# Fitting a nanobody to a Microbulbifer transcriptional regulator

A leucine on one helix of the target, a transcriptional regulator from Microbulbifer, offers a binder both a nonpolar side chain to rest against and a backbone to hydrogen-bond with.

Target sequence: MSEAIEDAIKHFGSAGELARQAGVTSMAVSHWKKRGIPVVRALQIDLLTNGQVSKECLRPDIFHPQDAQNDSGVAESSRKAS

Starting nanobody: QVQLVESGGGLVQAGGSLRLSCAASGSTFSINLHGWYRQAPGKERELVAAILSTGGRTYYADSVKGRFTISRDNAKNTVYLQMNSLKPEDTAVYYCAALVRGSEGEYWGQGTQVTVSS

That leucine is target Leu47. The nanobody's CDR2 loop meets it, while CDR3 lies against target Gly23, Val40, Arg41 and Gln44. Numbering is sequential along each chain rather than by an antibody scheme. Every structure and outcome here is computed, and none is measured. All substitutions are in the binder, and each design is built on and compared with the running best, initially the starting nanobody.

## Design 1

Q: What does Leu52Arg in CDR2 do?

A: It is predicted to bind far worse. Binder Leu52 rests against target Leu47 and Leu48, but with arginine the nanobody cannot be placed reliably. A long, charged side chain probably suits this nonpolar patch poorly.

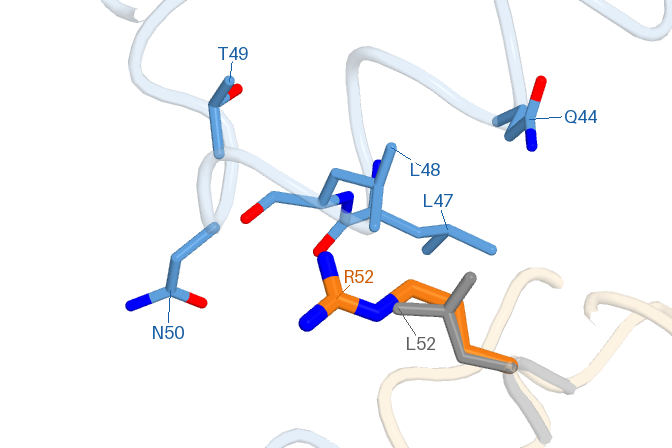
Leu52Arg is laid onto the earlier pose near target Leu47 and Leu48, with the old side chain gray, the new one orange and target residues blue. Dashes in these pictures mark polar contacts in a single prediction; only those that persist from model to model count as bonds in the text.

## Design 2

Q: How do Leu52Ile and Tyr59Val, both in CDR2, fare together?

A: The pair is computed to be strongly unfavorable. Binder Tyr59 lies against target Leu43, Lys55 and Phe63 beforehand, and no dependable complex emerges afterward. Valine may be too short to span that surface, and isoleucine may fit the target leucines differently, but the two effects cannot be separated.

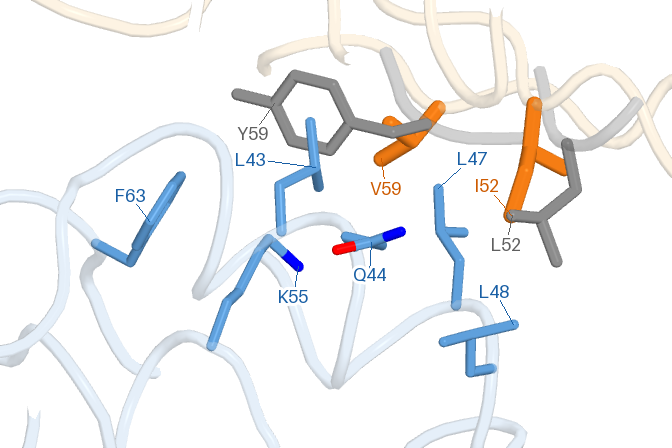
Leu52Ile and Tyr59Val are shown with target Leu43, Leu47, Leu48, Lys55 and Phe63.

## Design 3

Q: What follows from Asn32Leu in CDR1 with Gly55Asn in CDR2?

A: This design is predicted to bind better and becomes the running best. Position 32 trades a hydrogen bond to the backbone of target Ala22 for light contact with Ala22, Gly23 and Gln44. Binder Asn55 hydrogen-bonds to the backbone of target Leu47, where glycine has no lasting contact. The new bond plausibly helps, though either substitution could be responsible.

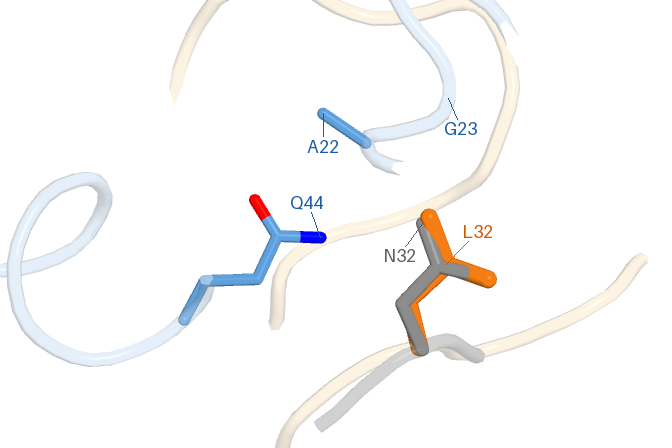
Asn32Leu is shown with target Ala22, Gly23 and Gln44.

## Design 4

Q: What is the effect of Asn55Val in CDR2 with Glu106Phe in CDR3?

A: The combination is computed to be unfavorable. Valine's side chain cannot hydrogen-bond, and the link to target Leu47 disappears. Phenylalanine meets target Val40, as glutamate does. Binder Leu33 and Glu104 also lose their packing against target Gln44 and Ala28, respectively, so the cost may be spread across the interface.

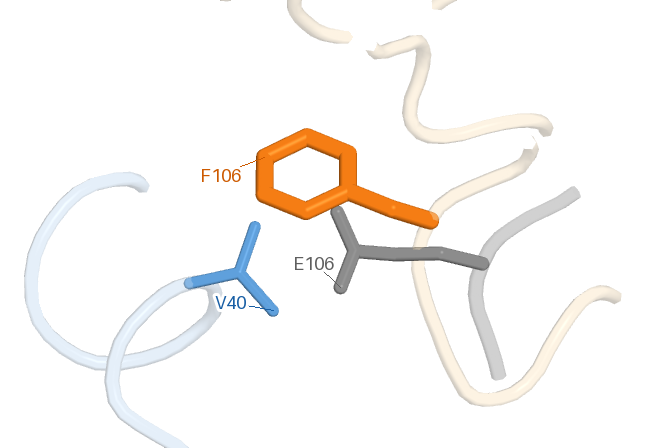
Glu106Phe is shown beside target Val40.

## Design 5

Q: How does His34Ile in CDR1 fare?

A: The substitution is computed to be favorable and joins the running best. Neither side chain makes a persistent contact with the target, so contacts do not explain the gain. Isoleucine might support the loop from within the nanobody.

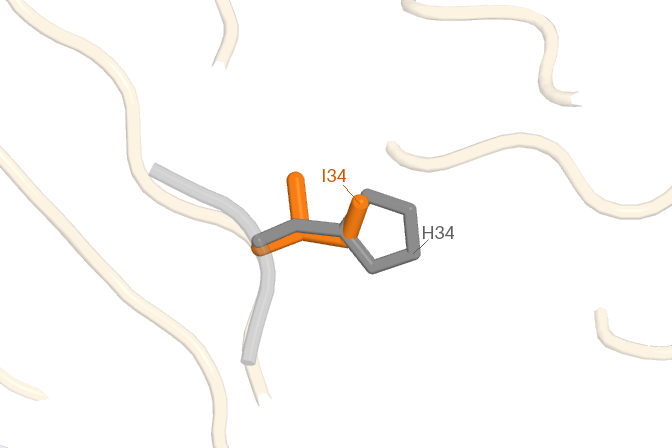
His34Ile is shown with no target residue close enough to draw.

## Design 6

Q: What does Leu99Phe in CDR3 do?

A: The nanobody is predicted to bind much worse. Binder Leu99 nestles against target Val40, Arg41 and Gln44, whereas phenylalanine keeps only Val40. The backbone of binder Glu104 also loses its hydrogen bond to target Arg41. A flat, rigid ring seems to fit this spot less well than leucine.

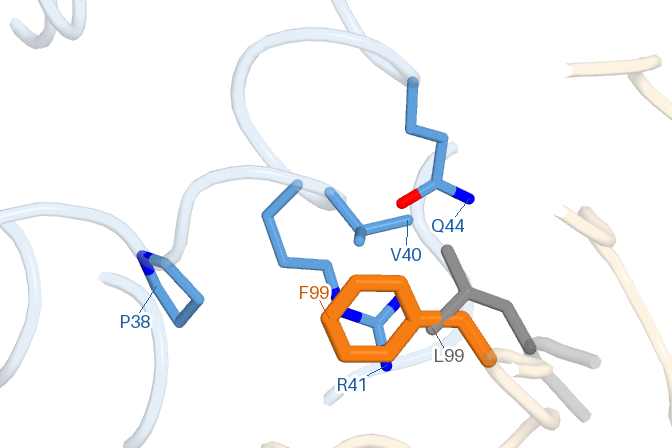
Leu99Phe is shown with target Pro38, Val40, Arg41 and Gln44.

## Design 7

Q: What comes of Thr54Val in CDR2 with Ser103Tyr in CDR3?

A: The design is predicted to bind better, and both substitutions enter the running best. Position 54 still only grazes target Leu48, and position 103 still bonds to target Arg41 through its backbone. These unchanged contacts reveal neither the reason for the gain nor which substitution supplies it.

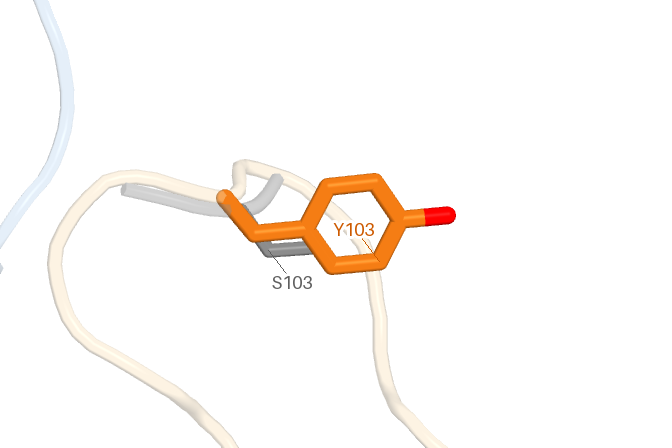
Ser103Tyr is shown with no target residue near enough to draw.

## Design 8

Q: How do Leu99Tyr and Tyr103Gln in CDR3 fare?

A: Together they are computed to be strongly unfavorable. Tyrosine at 99 retains target Val40 but loses Arg41 and Gln44. Position 103 keeps its backbone bond to target Arg41, and binder Leu32 gains packing against target Gly23. The resemblance to Leu99Phe suggests that the ring is the problem, although Tyr103Gln may contribute.

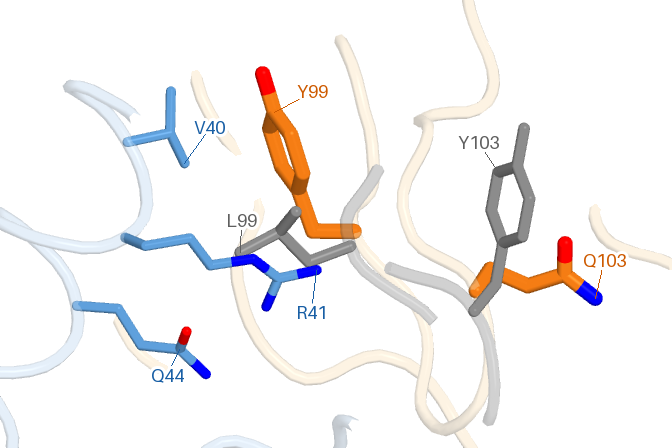
Leu99Tyr and Tyr103Gln are shown with target Val40, Arg41 and Gln44.

## Design 9

Q: What happens with the adjacent CDR3 substitutions Leu99Ser and Val100Leu?

A: This design is predicted to bind far worse. Serine merely brushes target Val40, probably being too small to fill leucine's space. Position 100 adds a faint touch on target Arg41 to its existing one on Gly23. Hydrogen bonds from binder Arg57 to target Asn50 and from the binder Glu104 backbone to target Arg41 also vanish.

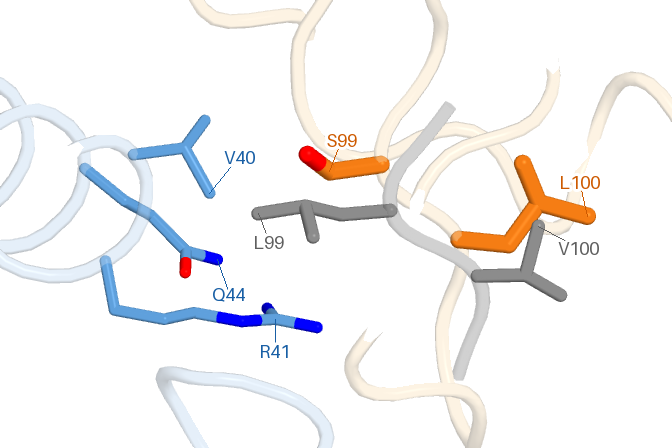
Leu99Ser and Val100Leu are shown with target Val40, Arg41 and Gln44.

## Design 10

Q: What do Ala50Asp and Arg57Lys in CDR2 do?

A: They are computed to be highly unfavorable. In the running best, binder Ala50 lightly touches target Leu43, while binder Arg57 lies against target Leu47 and Asn50 and hydrogen-bonds to both. The variant's placement is too uncertain to read contacts from. Aspartate may put a charge beside a nonpolar surface, and lysine may not reproduce arginine's bonds.

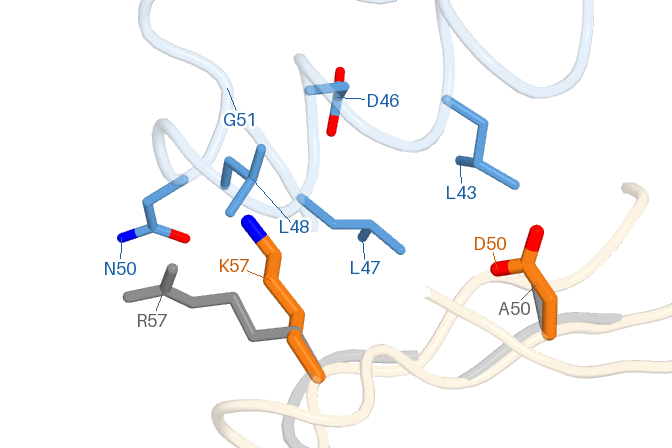
Ala50Asp and Arg57Lys are laid onto the earlier pose near target Leu43, Leu47 and Asn50.

## Design 11

Q: How does CDR2 respond to Leu52Ile with Arg57Tyr?

A: The result is predicted to bind much worse. Isoleucine keeps contact with target Leu47 and Leu48. Tyrosine meets target Leu47, Arg79 and Lys80 but makes neither of arginine's hydrogen bonds, and binder Asn55 loses its bond to target Leu47 too. Losing this polar network is a likely cause, though Leu52Ile may share the blame.

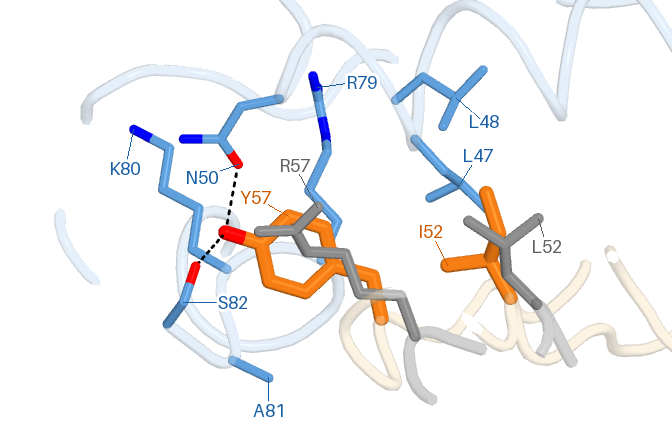
Leu52Ile and Arg57Tyr are shown with target Leu47, Leu48, Asn50, Arg79 and Lys80.

## Design 12

Q: What follows from Leu52Tyr in CDR2 with Glu104Gln in CDR3?

A: The pair is computed to be unfavorable. Tyrosine keeps target Leu47 and Leu48 and adds packing and a hydrogen bond with Gln44. Position 104 retains target Ala28 and Arg41, gains Val24, and exchanges a hydrogen bond with Trp32 for one with Thr25. Losing the Trp32 bond, or the negative charge near Arg41, may outweigh the additions, as may tyrosine's bulk.

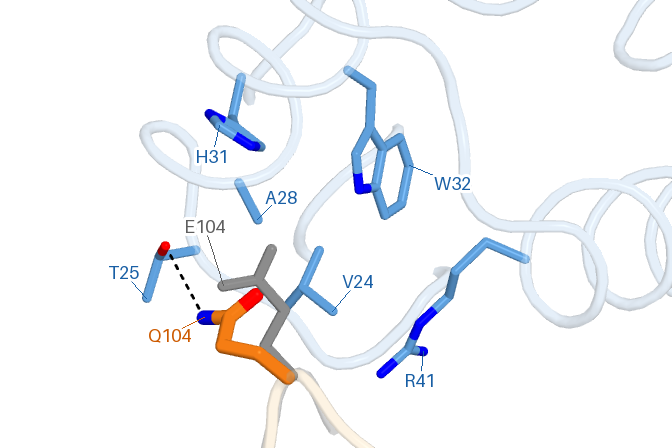
Glu104Gln is shown with target Val24, Thr25, Ala28, Trp32 and Arg41.

## Design 13

Q: What is the effect of Leu32Pro in CDR1?

A: With proline, the nanobody is predicted to bind far worse. Leucine skims target Ala22, Gly23 and Gln44, and proline skims only Gln44. So small a contact change hardly explains the drop. Proline's constrained backbone may distort the loop.

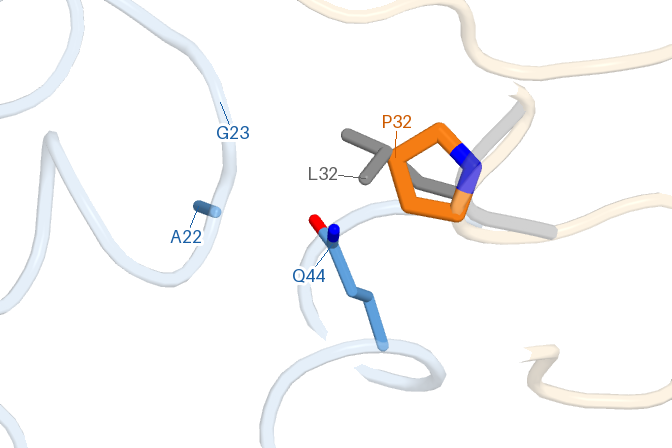
Leu32Pro is shown with target Ala22, Gly23 and Gln44.

## Design 14

Q: How do Leu33Asn in CDR1 and Arg101Pro in CDR3 fare?

A: This combination is computed to be strongly unfavorable. Beforehand, binder Leu33 rests on target Gln44, and binder Arg101 lies against target Gly23 and hydrogen-bonds to the Arg20 backbone. Afterward, no trustworthy arrangement emerges. Asparagine offers less nonpolar surface, and proline lacks arginine's reach and may bend CDR3, so either could be responsible.

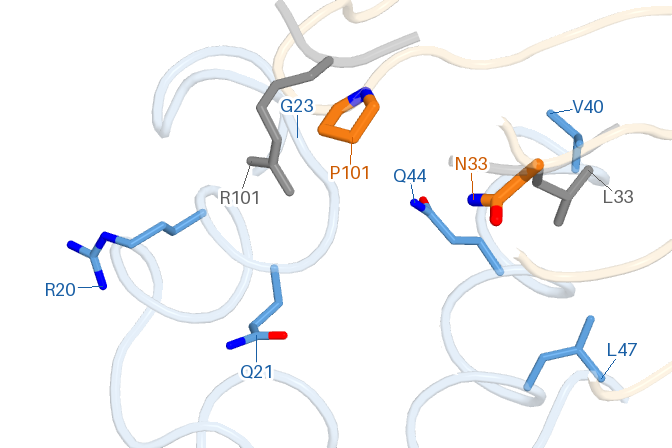
Leu33Asn and Arg101Pro are laid onto the earlier pose near target Arg20, Gly23 and Gln44.

## Design 15

Q: What do Leu99Ile and Gly102Lys in CDR3 do?

A: The design is predicted to bind far worse. Isoleucine still meets target Val40, Arg41 and Gln44, and position 102 keeps its backbone-to-backbone bond with target Gly23. The only loss, binder Arg101's packing against that glycine, explains little. Isoleucine's branching near the backbone, or the removal of a flexible glycine, may strain the loop.

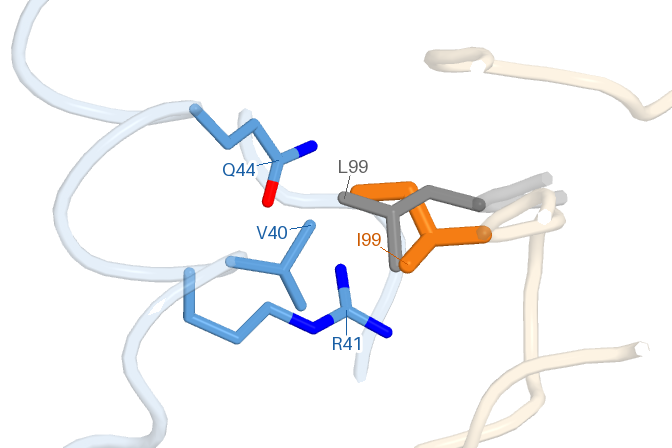
Leu99Ile is shown with target Val40, Arg41 and Gln44.

## Design 16

Q: What comes of Tyr59Glu in CDR2 with Leu99Trp in CDR3?

A: The pair is computed to be highly unfavorable. The complex is too uncertain to assign new contacts. Glutamate probably cannot replace an aromatic ring against target Leu43 and Phe63, even with Lys55 nearby, and tryptophan may be too large for the space by target Val40, Arg41 and Gln44.

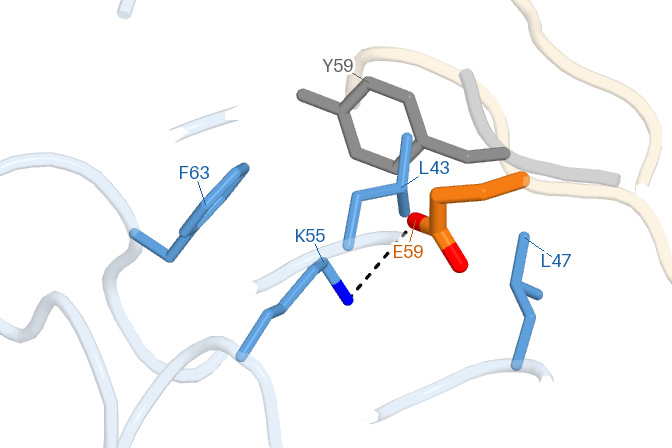
Tyr59Glu is shown with target Leu43, Leu47, Lys55 and Phe63.

## Design 17

Q: What happens with Leu99Glu and Glu106Leu in CDR3?

A: This nanobody is predicted to bind much worse. Yet glutamate at 99 keeps leucine's packing partners and adds a salt bridge to target Arg41 and a hydrogen bond to Gln44. Position 106 stays on target Val40, and binder Leu33 gains target Leu43, but binder Glu104 loses its backbone bond to Arg41. Partly burying a charge may cost more than the new bonds repay, although Glu106Leu could also matter.

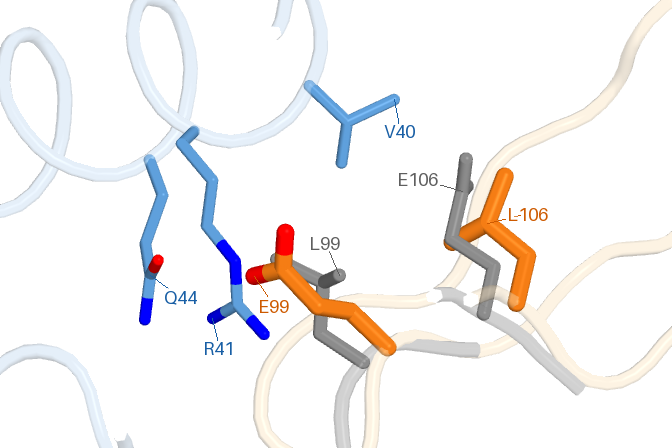
Leu99Glu and Glu106Leu are shown with target Val40, Arg41 and Gln44.

## Design 18

Q: How do Leu52Lys in CDR2 and Leu99Ile in CDR3 fare?

A: They are computed to be strongly unfavorable. Both original leucines sit against the target, and without them the nanobody has no well-defined position. Lysine beside target Leu47 and Leu48 may repeat the mismatch suggested by Leu52Arg, while isoleucine's share is unknown.

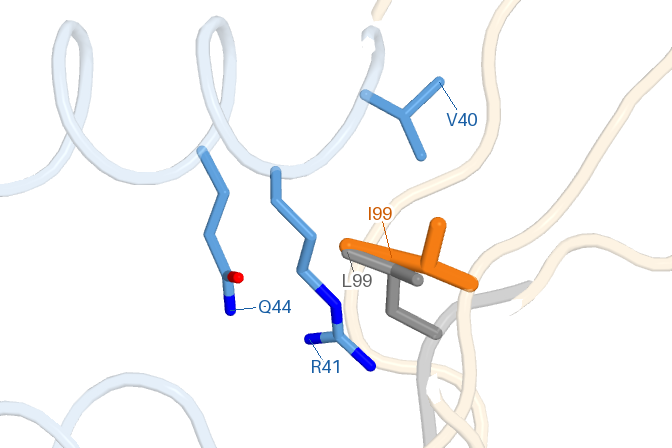
Leu99Ile is shown near target Val40, Arg41 and Gln44.

## The overall best and what this target wants

Design 7 is the overall best and is predicted to bind far better than the starting nanobody. It carries Asn32Leu, His34Ile, Thr54Val, Gly55Asn and Ser103Tyr, and its interface is modelled with confidence.

Final sequence: QVQLVESGGGLVQAGGSLRLSCAASGSTFSILLIGWYRQAPGKERELVAAILSVNGRTYYADSVKGRFTISRDNAKNTVYLQMNSLKPEDTAVYYCAALVRGYEGEYWGQGTQVTVSS

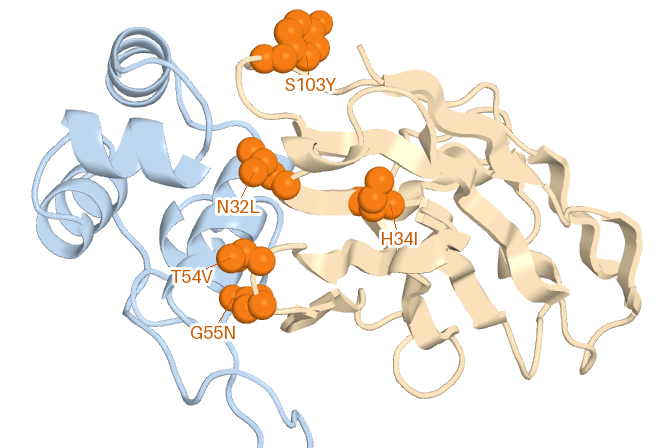
The final complex is shown with the target pale blue, the binder pale orange and side chains that differ from the start as orange spheres.

The predictions favor a largely nonpolar core: binder Leu99 against target Val40, Arg41 and Gln44, binder Leu52 against target Leu47 and Leu48, and the aromatic binder Tyr59 across target Leu43, Lys55 and Phe63. The binder's Leu33 and framework Leu47 extend this packing to target Gln44 and Leu43, respectively.

Around that core, they favor hydrogen bonds. The polar side chains of binder Asn55 and Arg57 reach the backbone of target Leu47, with Arg57 also engaging target Asn50. Binder Arg101 reaches the backbone of target Arg20, binder Glu104 bonds to target Trp32, and the CDR3 backbone from 102 to 104 holds target Gly23 and Arg41.

The predicted gains come from positions at the rim or out of contact, such as isoleucine at binder 34. Single substitutions argue against arginine at 52, phenylalanine at 99 and proline at 32. Paired substitutions suggest, less directly, avoiding other replacements of the two central leucines, or of binder Arg57 and Tyr59, even when a replacement adds contacts.